# Designing a minibinder against coenzyme PQQ synthesis protein D

The target, coenzyme PQQ synthesis protein D from Gammaproteobacteria: MTASNDSTIDHTIPAAPLMMNGKYRLQWEEAQDCHVLLYPEGLVKLSDSAYEVLSRCQQPVTAADLIAQLQQDYPDAETLARDVQEFLIHALQHHWLITTDQDSAMTESQSQ

The starting minibinder, 73 residues long: NNINMLIIPRGEFLVLLERLGGELSEEAQREIRAALEEARAEGLSEEETFERVARVALRFIKEVFEVIERELQ

Computed backbone of the complex, before any changes:
């Protein structure tokens, strides 16, 4: 595995929980086996891996928990954490995902 | 990876459909052209036109992306 694991990811990912930006609609055209993210400024053809990540961000989730969930579901994926981190950086840059601290606040409240 | 992900701004999407529409199936051409003509007749903004046309294009989205990706090579 060489060129496909390009390590151009130099940005940090926030520790705060992430979730889908409410302006965006995740669309699935089952008959055409194609995943689309639709929003007022355009559209995105999603890769299968991008869809797997975004479909798990409909509720707040930290990057660490998201990666753990995906590793559990895809235990044989050798570059999964790097690939997810790279995608999350891009998704945040494009505002497909937004940060939230709602999960942290809920956790602190319950533990007290 | 990013190779299979395609990000298309709404204005570029509309231009690409206009330029490349002849490469689509006859049904897709008919439906997309009709949506564009209706949007023009109604005086819709670019955003409103995009919303109308994208809804139609989603029914043919695999072939739409295939044509667009071929152009972007």
């Amino acid at each position: 595995m060489t060129a496909s694991n390009d390590s151009t990811i130099d940005h940090t990912i926030p520790a705060a929980p992430l979730m889908m930006n409410g302006k965006y609609r995740l669309q699935w055209e089952e008959a055409q086996d194609c995943h689309v993210l639709l929003y007022p400024e355009g559209l995105v053809k999603l890769s299968d891996s991008a869809y797997e990540v975004l479909s798990r961000c409909q509720q707040p989730v930290t990057a660490a928990d998201l990666i753990a969930q995906l590793q559990q579901d895809y235990p044989d994926a050798e570059t999964l954490a790097r690939d997810v981190q790279e995608f999350l950086i891009h998704a945040l840059q494009h505002h497909w995902l937004i940060t939230t601290d709602q999960d942290s606040a809920m956790t602190e409240s319950q533990s007290q | 990876n990013n190779i299979n992900m395609l990000i298309i701004p709404r204005g570029e999407f509309l231009v690409l459909l206009e330029r490349l529409g002849g490469e689509l199936s006859e049904e897709a051409q008919r439906e997309i052209r009709a949506a564009l003509e209706e949007a023009r007749a109604e005086g819709l903004s670019e955003e409103e036109t995009f919303e109308r046309v994208a809804r139609v294009a989603l029914r043919f989205i695999k072939e739409v992306f295939e044509v667009i990706e071929r152009e972007l090579q």

The binder's strand pairs with the target's backbone at Leu43 and Lys45, beside a hydrophobic target patch of Val44, Leu46, Phe87 and Trp96. The binder's helices reach the target's Pro40–Glu41 loop and the surface around Gln32 and Val36. All structures and shifts in binding here are predictions, not measurements.

## Round 1

Q: What follows from changing the binder's Phe50 to Met and Phe65 to Arg?

A: The variant ranks far lower, so the starting design remains the current lead. These helical phenylalanines cover target surfaces around Leu38 and Val36 respectively, and both touch target Leu43. Lost hydrophobic packing is a plausible cause, but the variant cannot be placed reliably.

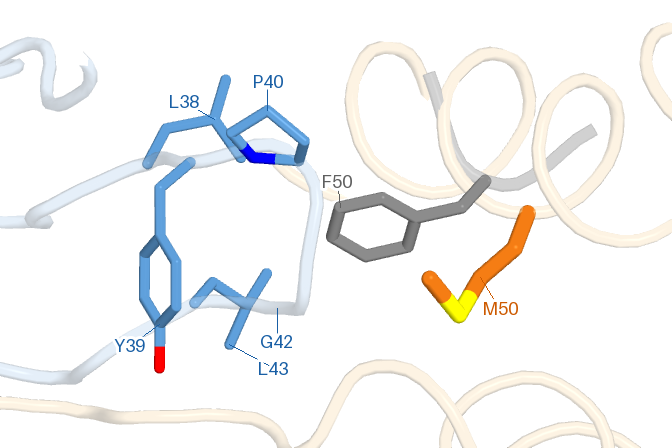
Phe50 to Met, overlaid on the earlier pose near target Leu38, Pro40 and Leu43, with the old side chain gray, the new orange and target residues blue. The close-ups each come from a single predicted structure, whose polar contacts are dashed; the description keeps to bonds found in a majority of the models.

## Round 2

Q: What about Asn1 to Asp and Lys62 to Ala, both in binder loops?

A: The pair is predicted to be harmless but is not kept. Position 1 loses a faint contact with target Ser49. Ala62 still packs against target Gln32 and hydrogen-bonds to it through the backbone, suggesting that lysine's length and charge are unnecessary.

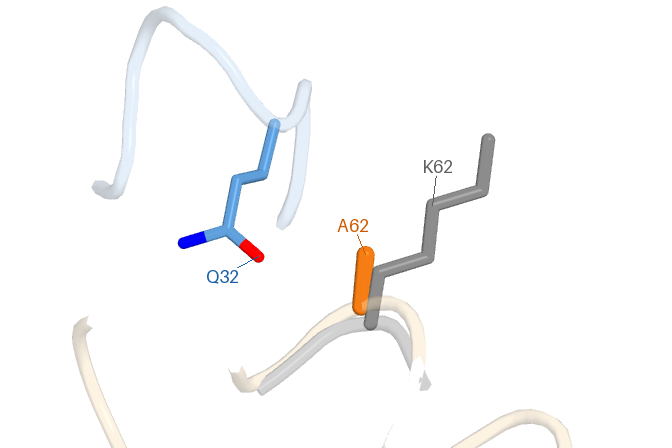
Lys62 to Ala beside target Gln32.

## Round 3

Q: How does the binder fare with Ile8 to Phe and Ile61 to Val?

A: It ranks much lower, and the current lead stands. Phe8 preserves the strand's contacts with target Leu43. In the loop, the shorter Val61 retains target Cys34 but loses Glu29, Gln32 and Val36, while binder Leu58 loses its hydrogen bond to Gln32. This points toward position 61 without isolating it.

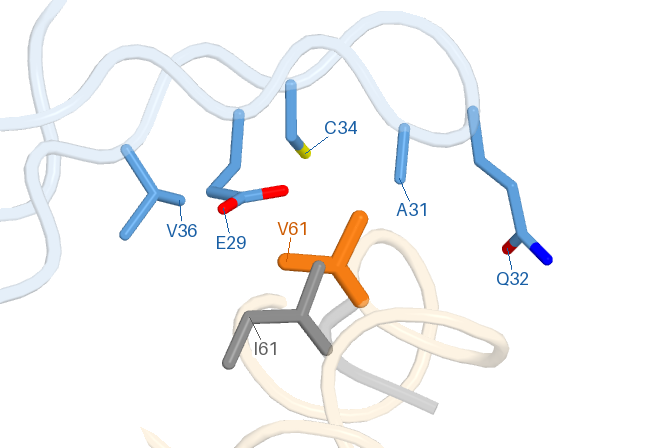
Ile61 to Val among target Glu29, Gln32, Cys34 and Val36.

## Round 4

Q: What do Met5 to Ala and Phe60 to Ser do to the binder?

A: Together they are predicted to be helpful, and both enter the current lead. On the strand, Ala5 keeps target Trp96 but gives up Val44, Leu46 and Phe87. Binder Asn2 gains a backbone hydrogen bond to target Ser49, and binder Ile3 settles against target Ser49 and Ala50, perhaps because alanine leaves room. Ser60, in the third helix, loses only a glancing contact with target Gln32.

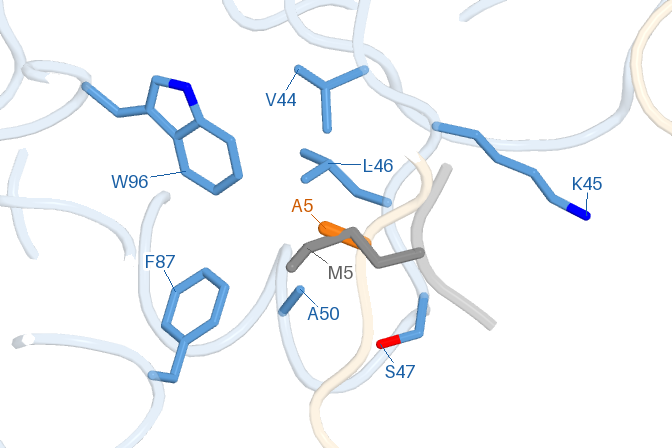
Met5 to Ala near target Val44, Leu46, Phe87 and Trp96.

## Round 5

Q: Where does the binder rank with Ile3 to Val and Glu69 to His?

A: Far lower, so neither change is kept. Val3, in the opening loop, still touches target Ser49, Ala50 and Phe87 but no longer reaches Asp83 or Val84. Binder Arg55 also loses target Leu38, and binder Val64 loses target Gln32. Since Glu69 in the last helix only grazes target Lys45 in the current lead, the shortening at position 3 seems the likelier cause.

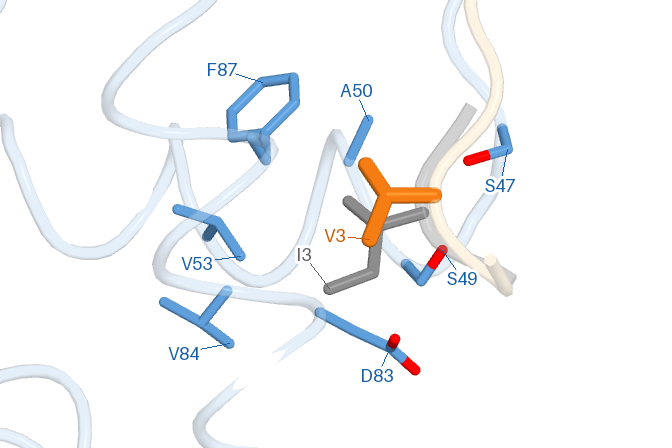
Ile3 to Val near target Ser49, Ala50, Asp83, Val84 and Phe87.

## Round 6

Q: What happens with Arg10 to Lys and Phe13 to His in the binder's first helix?

A: The pair is predicted to be very harmful and is dropped. Arg10 hydrogen-bonds to the backbone of target Pro40 and Glu41, while Phe13 rests on target Leu43. Lysine may not reproduce arginine's bonding geometry, and histidine is more polar than phenylalanine, but the variant's placement is too uncertain to tell.

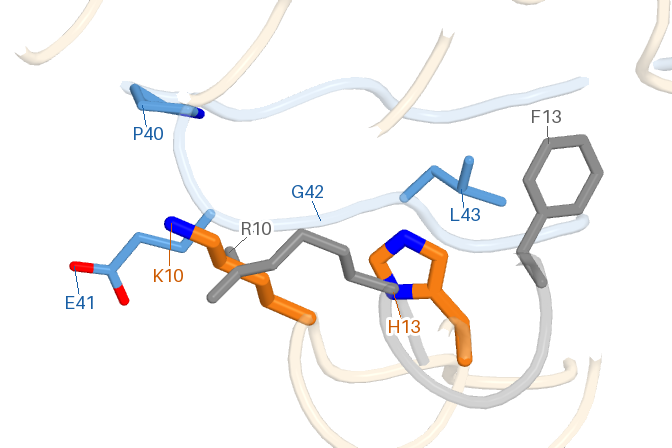
Arg10 to Lys and Phe13 to His beside target Pro40, Glu41 and Leu43.

## Round 7

Q: And the binder changes Glu51 to Met and Glu63 to Tyr?

A: The ranking is about level, leaving the current lead in place. Met51, in the third helix, adds target Leu38 to its packing against Tyr39 and Pro40. Loop residue 63 loses its backbone hydrogen bond to target Gln32, as does binder Asn2 to target Ser49. Gains and losses may cancel.

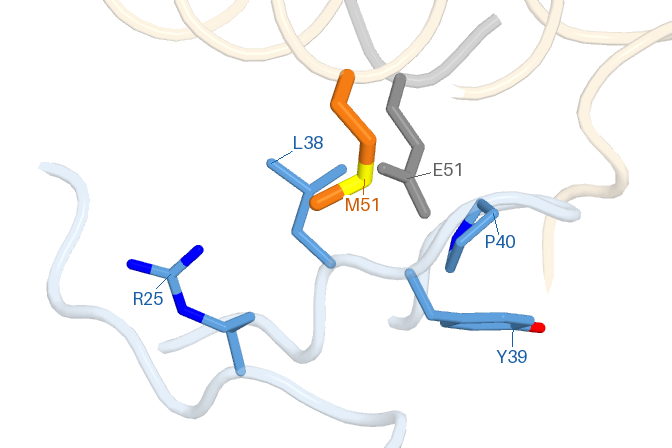
Glu51 to Met near target Arg25, Leu38, Tyr39 and Pro40.

## Round 8

Q: How does the binder respond to Arg10 to His and Val64 to Lys?

A: It ranks far lower, and both are discarded. No dependable complex emerges. Histidine may lack arginine's reach toward target Pro40, while lysine puts a charge where Val64, in the last helix, packs against target Gln32.

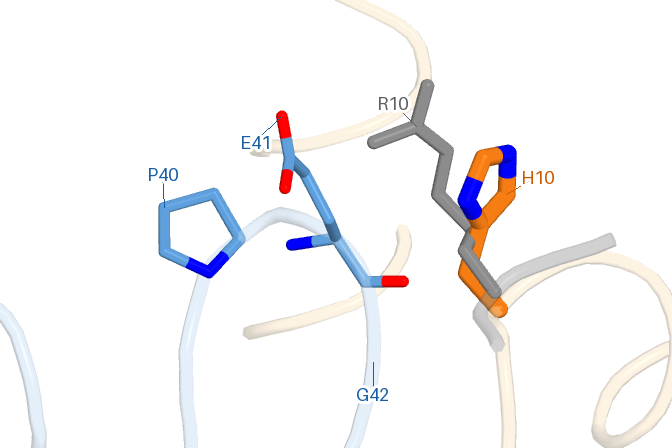
Arg10 to His beside target Pro40, Glu41 and Gly42.

## Round 9

Q: What comes of Arg10 to Asp and Val64 to Leu in the binder?

A: These are predicted to be strongly harmful, so the current lead stays. Leucine keeps position 64 hydrophobic, whereas Asp10 could repel target Glu41. Without a trustworthy placement of the variant, that remains an inference.

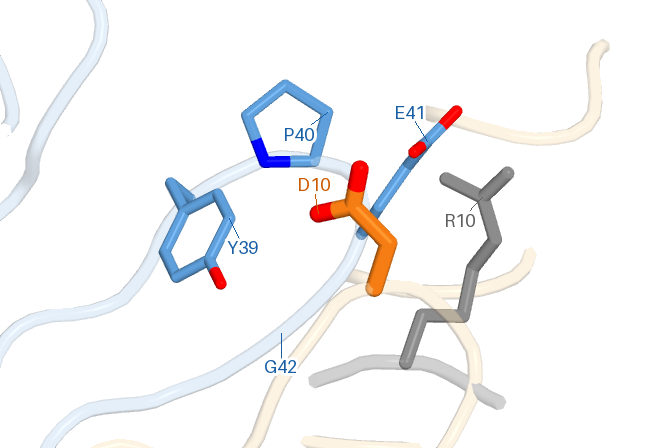
Arg10 to Asp near target Tyr39, Pro40 and Glu41.

## Round 10

Q: What about Ala5 to Leu and Ile7 to Gln on the binder's strand?

A: The design ranks much lower and is set aside. Leu5 adds target Leu46, but binder Asn2 and Ile3 lose the contacts gained in round 4. Gln7 holds target Val44 while losing His94 and Trp96. Both crowding at position 5 and polarity beside aromatic rings could contribute.

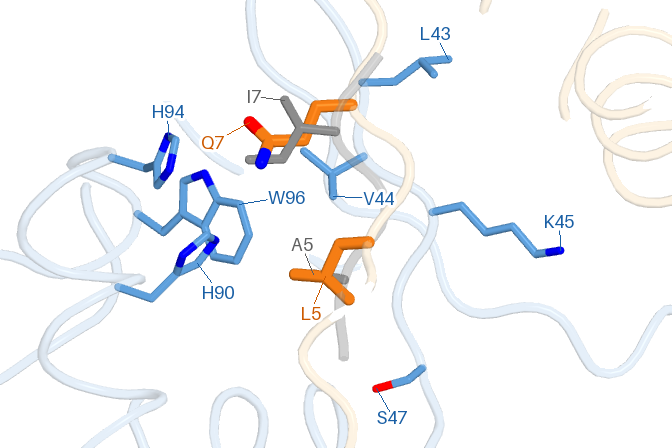
Ile7 to Gln and Ala5 to Leu near target Val44, His94 and Trp96.

## Round 11

Q: What is the effect of the binder changes Leu6 to Phe and Glu47 to Gly?

A: The variant ranks higher and becomes the current lead. Phe6 keeps the strand's backbone bond to target Lys45. In the third helix, Gly47 gives up most contact with target Pro40 but removes a negative charge near target Glu41. Relieved repulsion may help, although neither change is tested alone.

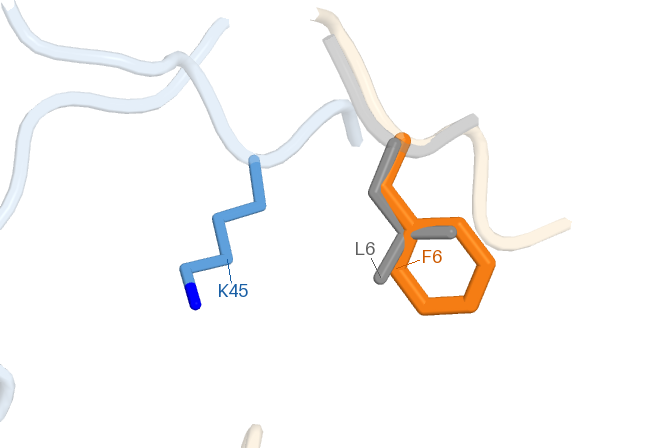
Leu6 to Phe beside target Lys45.

## Round 12

Q: How do Phe13 to Ile and Arg55 to Glu fare in the binder's helices?

A: They are predicted to be harmless, with no clear gain, and are not adopted. Glu55 removes a positive charge near target Arg25 and hydrogen-bonds to target Gln27, while binder Glu51 gains a salt bridge to Arg25. Possibly offsetting this, binder positions 8 and 13 lose packing on target Leu43, and binder Glu69 loses a salt bridge to target Lys45.

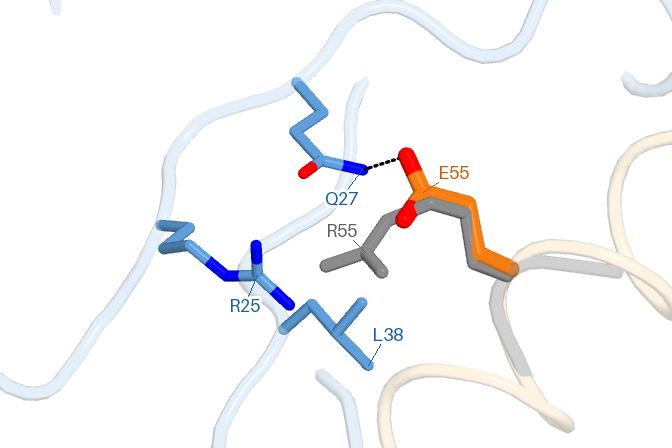
Arg55 to Glu near target Arg25, Gln27 and Leu38.

## Round 13

Q: Where do Ala5 to Tyr and Gly47 to Gln leave the binder?

A: It ranks lower, and the current lead is retained. Tyr5 adds target Val44 and Phe87, and Gln47 restores packing against target Pro40. These extra contacts do not explain the decline, though it fits a preference for small residues at one or both positions.

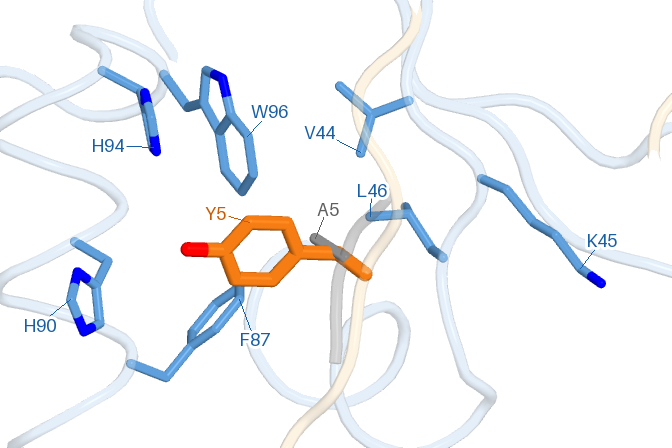
Ala5 to Tyr near target Val44, Phe87 and Trp96.

## Round 14

Q: What happens to the binder with Asn1 to Ser and Phe65 to Leu?

A: The pair is predicted to be helpful and joins the current lead. Ser1 gives the chain's tip a contact with target Asp83. Leu65 gives up target Cys34, Val36 and Leu43, keeps Gln32 and Lys45, and adds a backbone hydrogen bond to Gln32. A smaller hydrophobic residue may seat the helix better, but Ser1 could also be responsible.

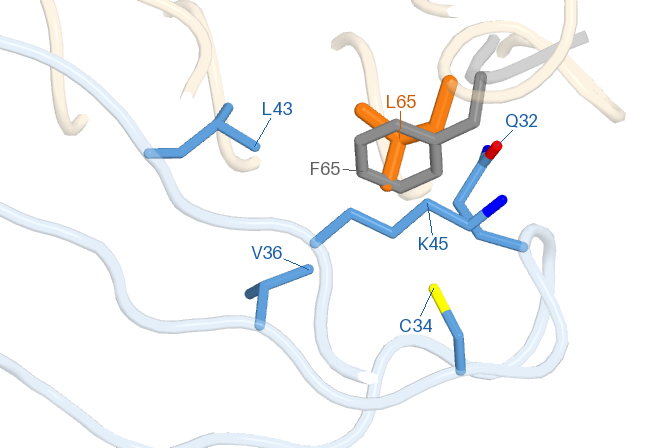
Phe65 to Leu among target Gln32, Cys34, Val36, Leu43 and Lys45.

## Round 15

Q: What follows from Phe6 to Ile and Ala57 to Arg in the binder?

A: This variant ranks far lower and is dropped. Ile6 retains the backbone bond to target Lys45, and position 57 loses only a faint touch on target Gln32. However, binder Glu51, Arg55 and Ile61 lose contacts with target Leu38, Gln27 and Gln32 respectively, suggesting that bulky Arg57 may shift the third helix.

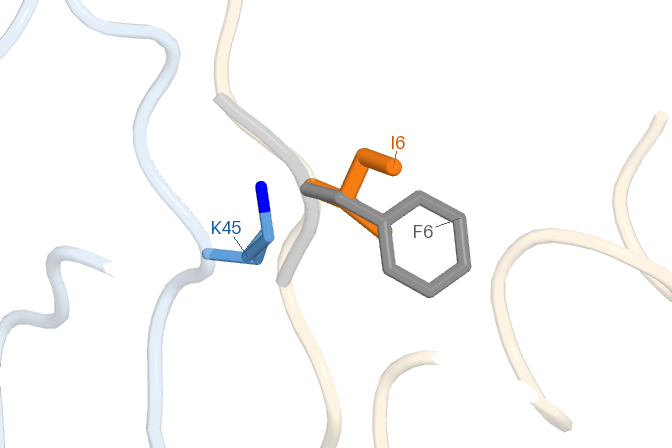
Phe6 to Ile beside target Lys45.

## Round 16

Q: How does the binder do with Ser1 to Ala and Phe50 to Gln?

A: The changes are predicted to be very harmful, and neither is kept. Ser1 touches target Asp83, while Phe50 covers target Leu38, Pro40 and Gly42. As in round 1, a variant lacking this ring cannot be placed reliably, which implicates Phe50 without proving it.

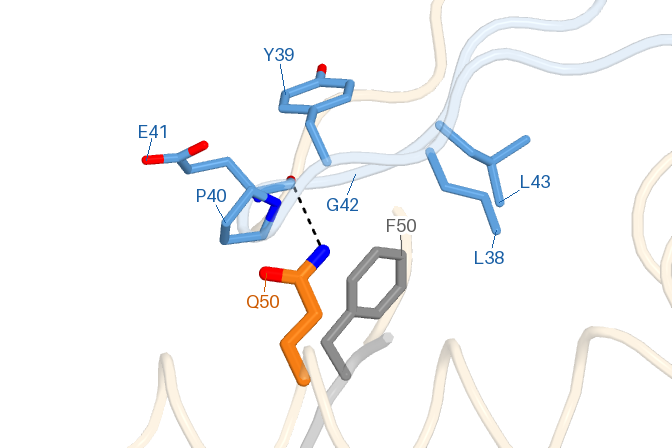
Phe50 to Gln, overlaid on the earlier pose near target Leu38, Pro40 and Gly42.

## The resulting design

The best design comes from round 14 and ranks far higher than the start: SNINAFIIPRGEFLVLLERLGGELSEEAQREIRAALEEARAEGLSEGETFERVARVALRSIKEVLEVIERELQ

It carries Asn1 to Ser, Met5 to Ala, Leu6 to Phe, Glu47 to Gly, Phe60 to Ser and Phe65 to Leu, and its interface is predicted with confidence.

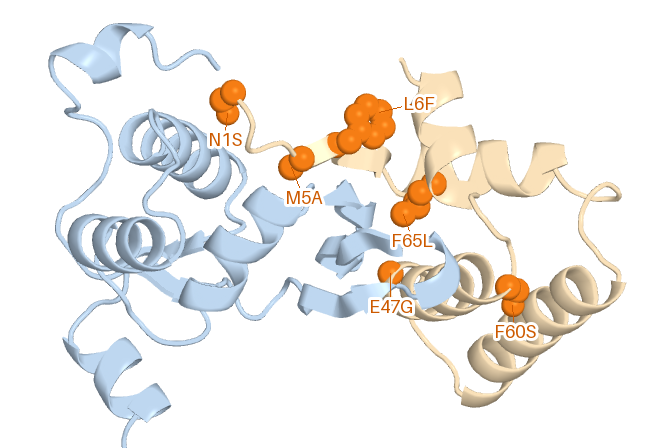
The final complex, with the target pale blue, the binder pale orange and side chains that differ from the start as orange spheres.

## What the target wants

Because changes come in pairs, single-position preferences are inferred. The predictions favor a binder strand whose positions 6 and 8 pair with the backbone of target Lys45 and Leu43. Nearby, they favor hydrophobic Ile3 against target Val84 and Phe87, Ile7 against target Val44 and Trp96, and a small residue at position 5.

At the target's Pro40–Glu41 loop, they favor the binder's long, hydrogen-bonding Arg10, aromatic Phe50 and a small, uncharged residue at 47. Target Gln32 is held by backbone hydrogen bonds from the binder stretch between 58 and 65, with isoleucine favored at 61 and leucine at 65.

They argue against replacing the binder's Arg10 or Phe50, shortening Ile3 or Ile61, making position 7 polar, or adding bulk at 5 or 57.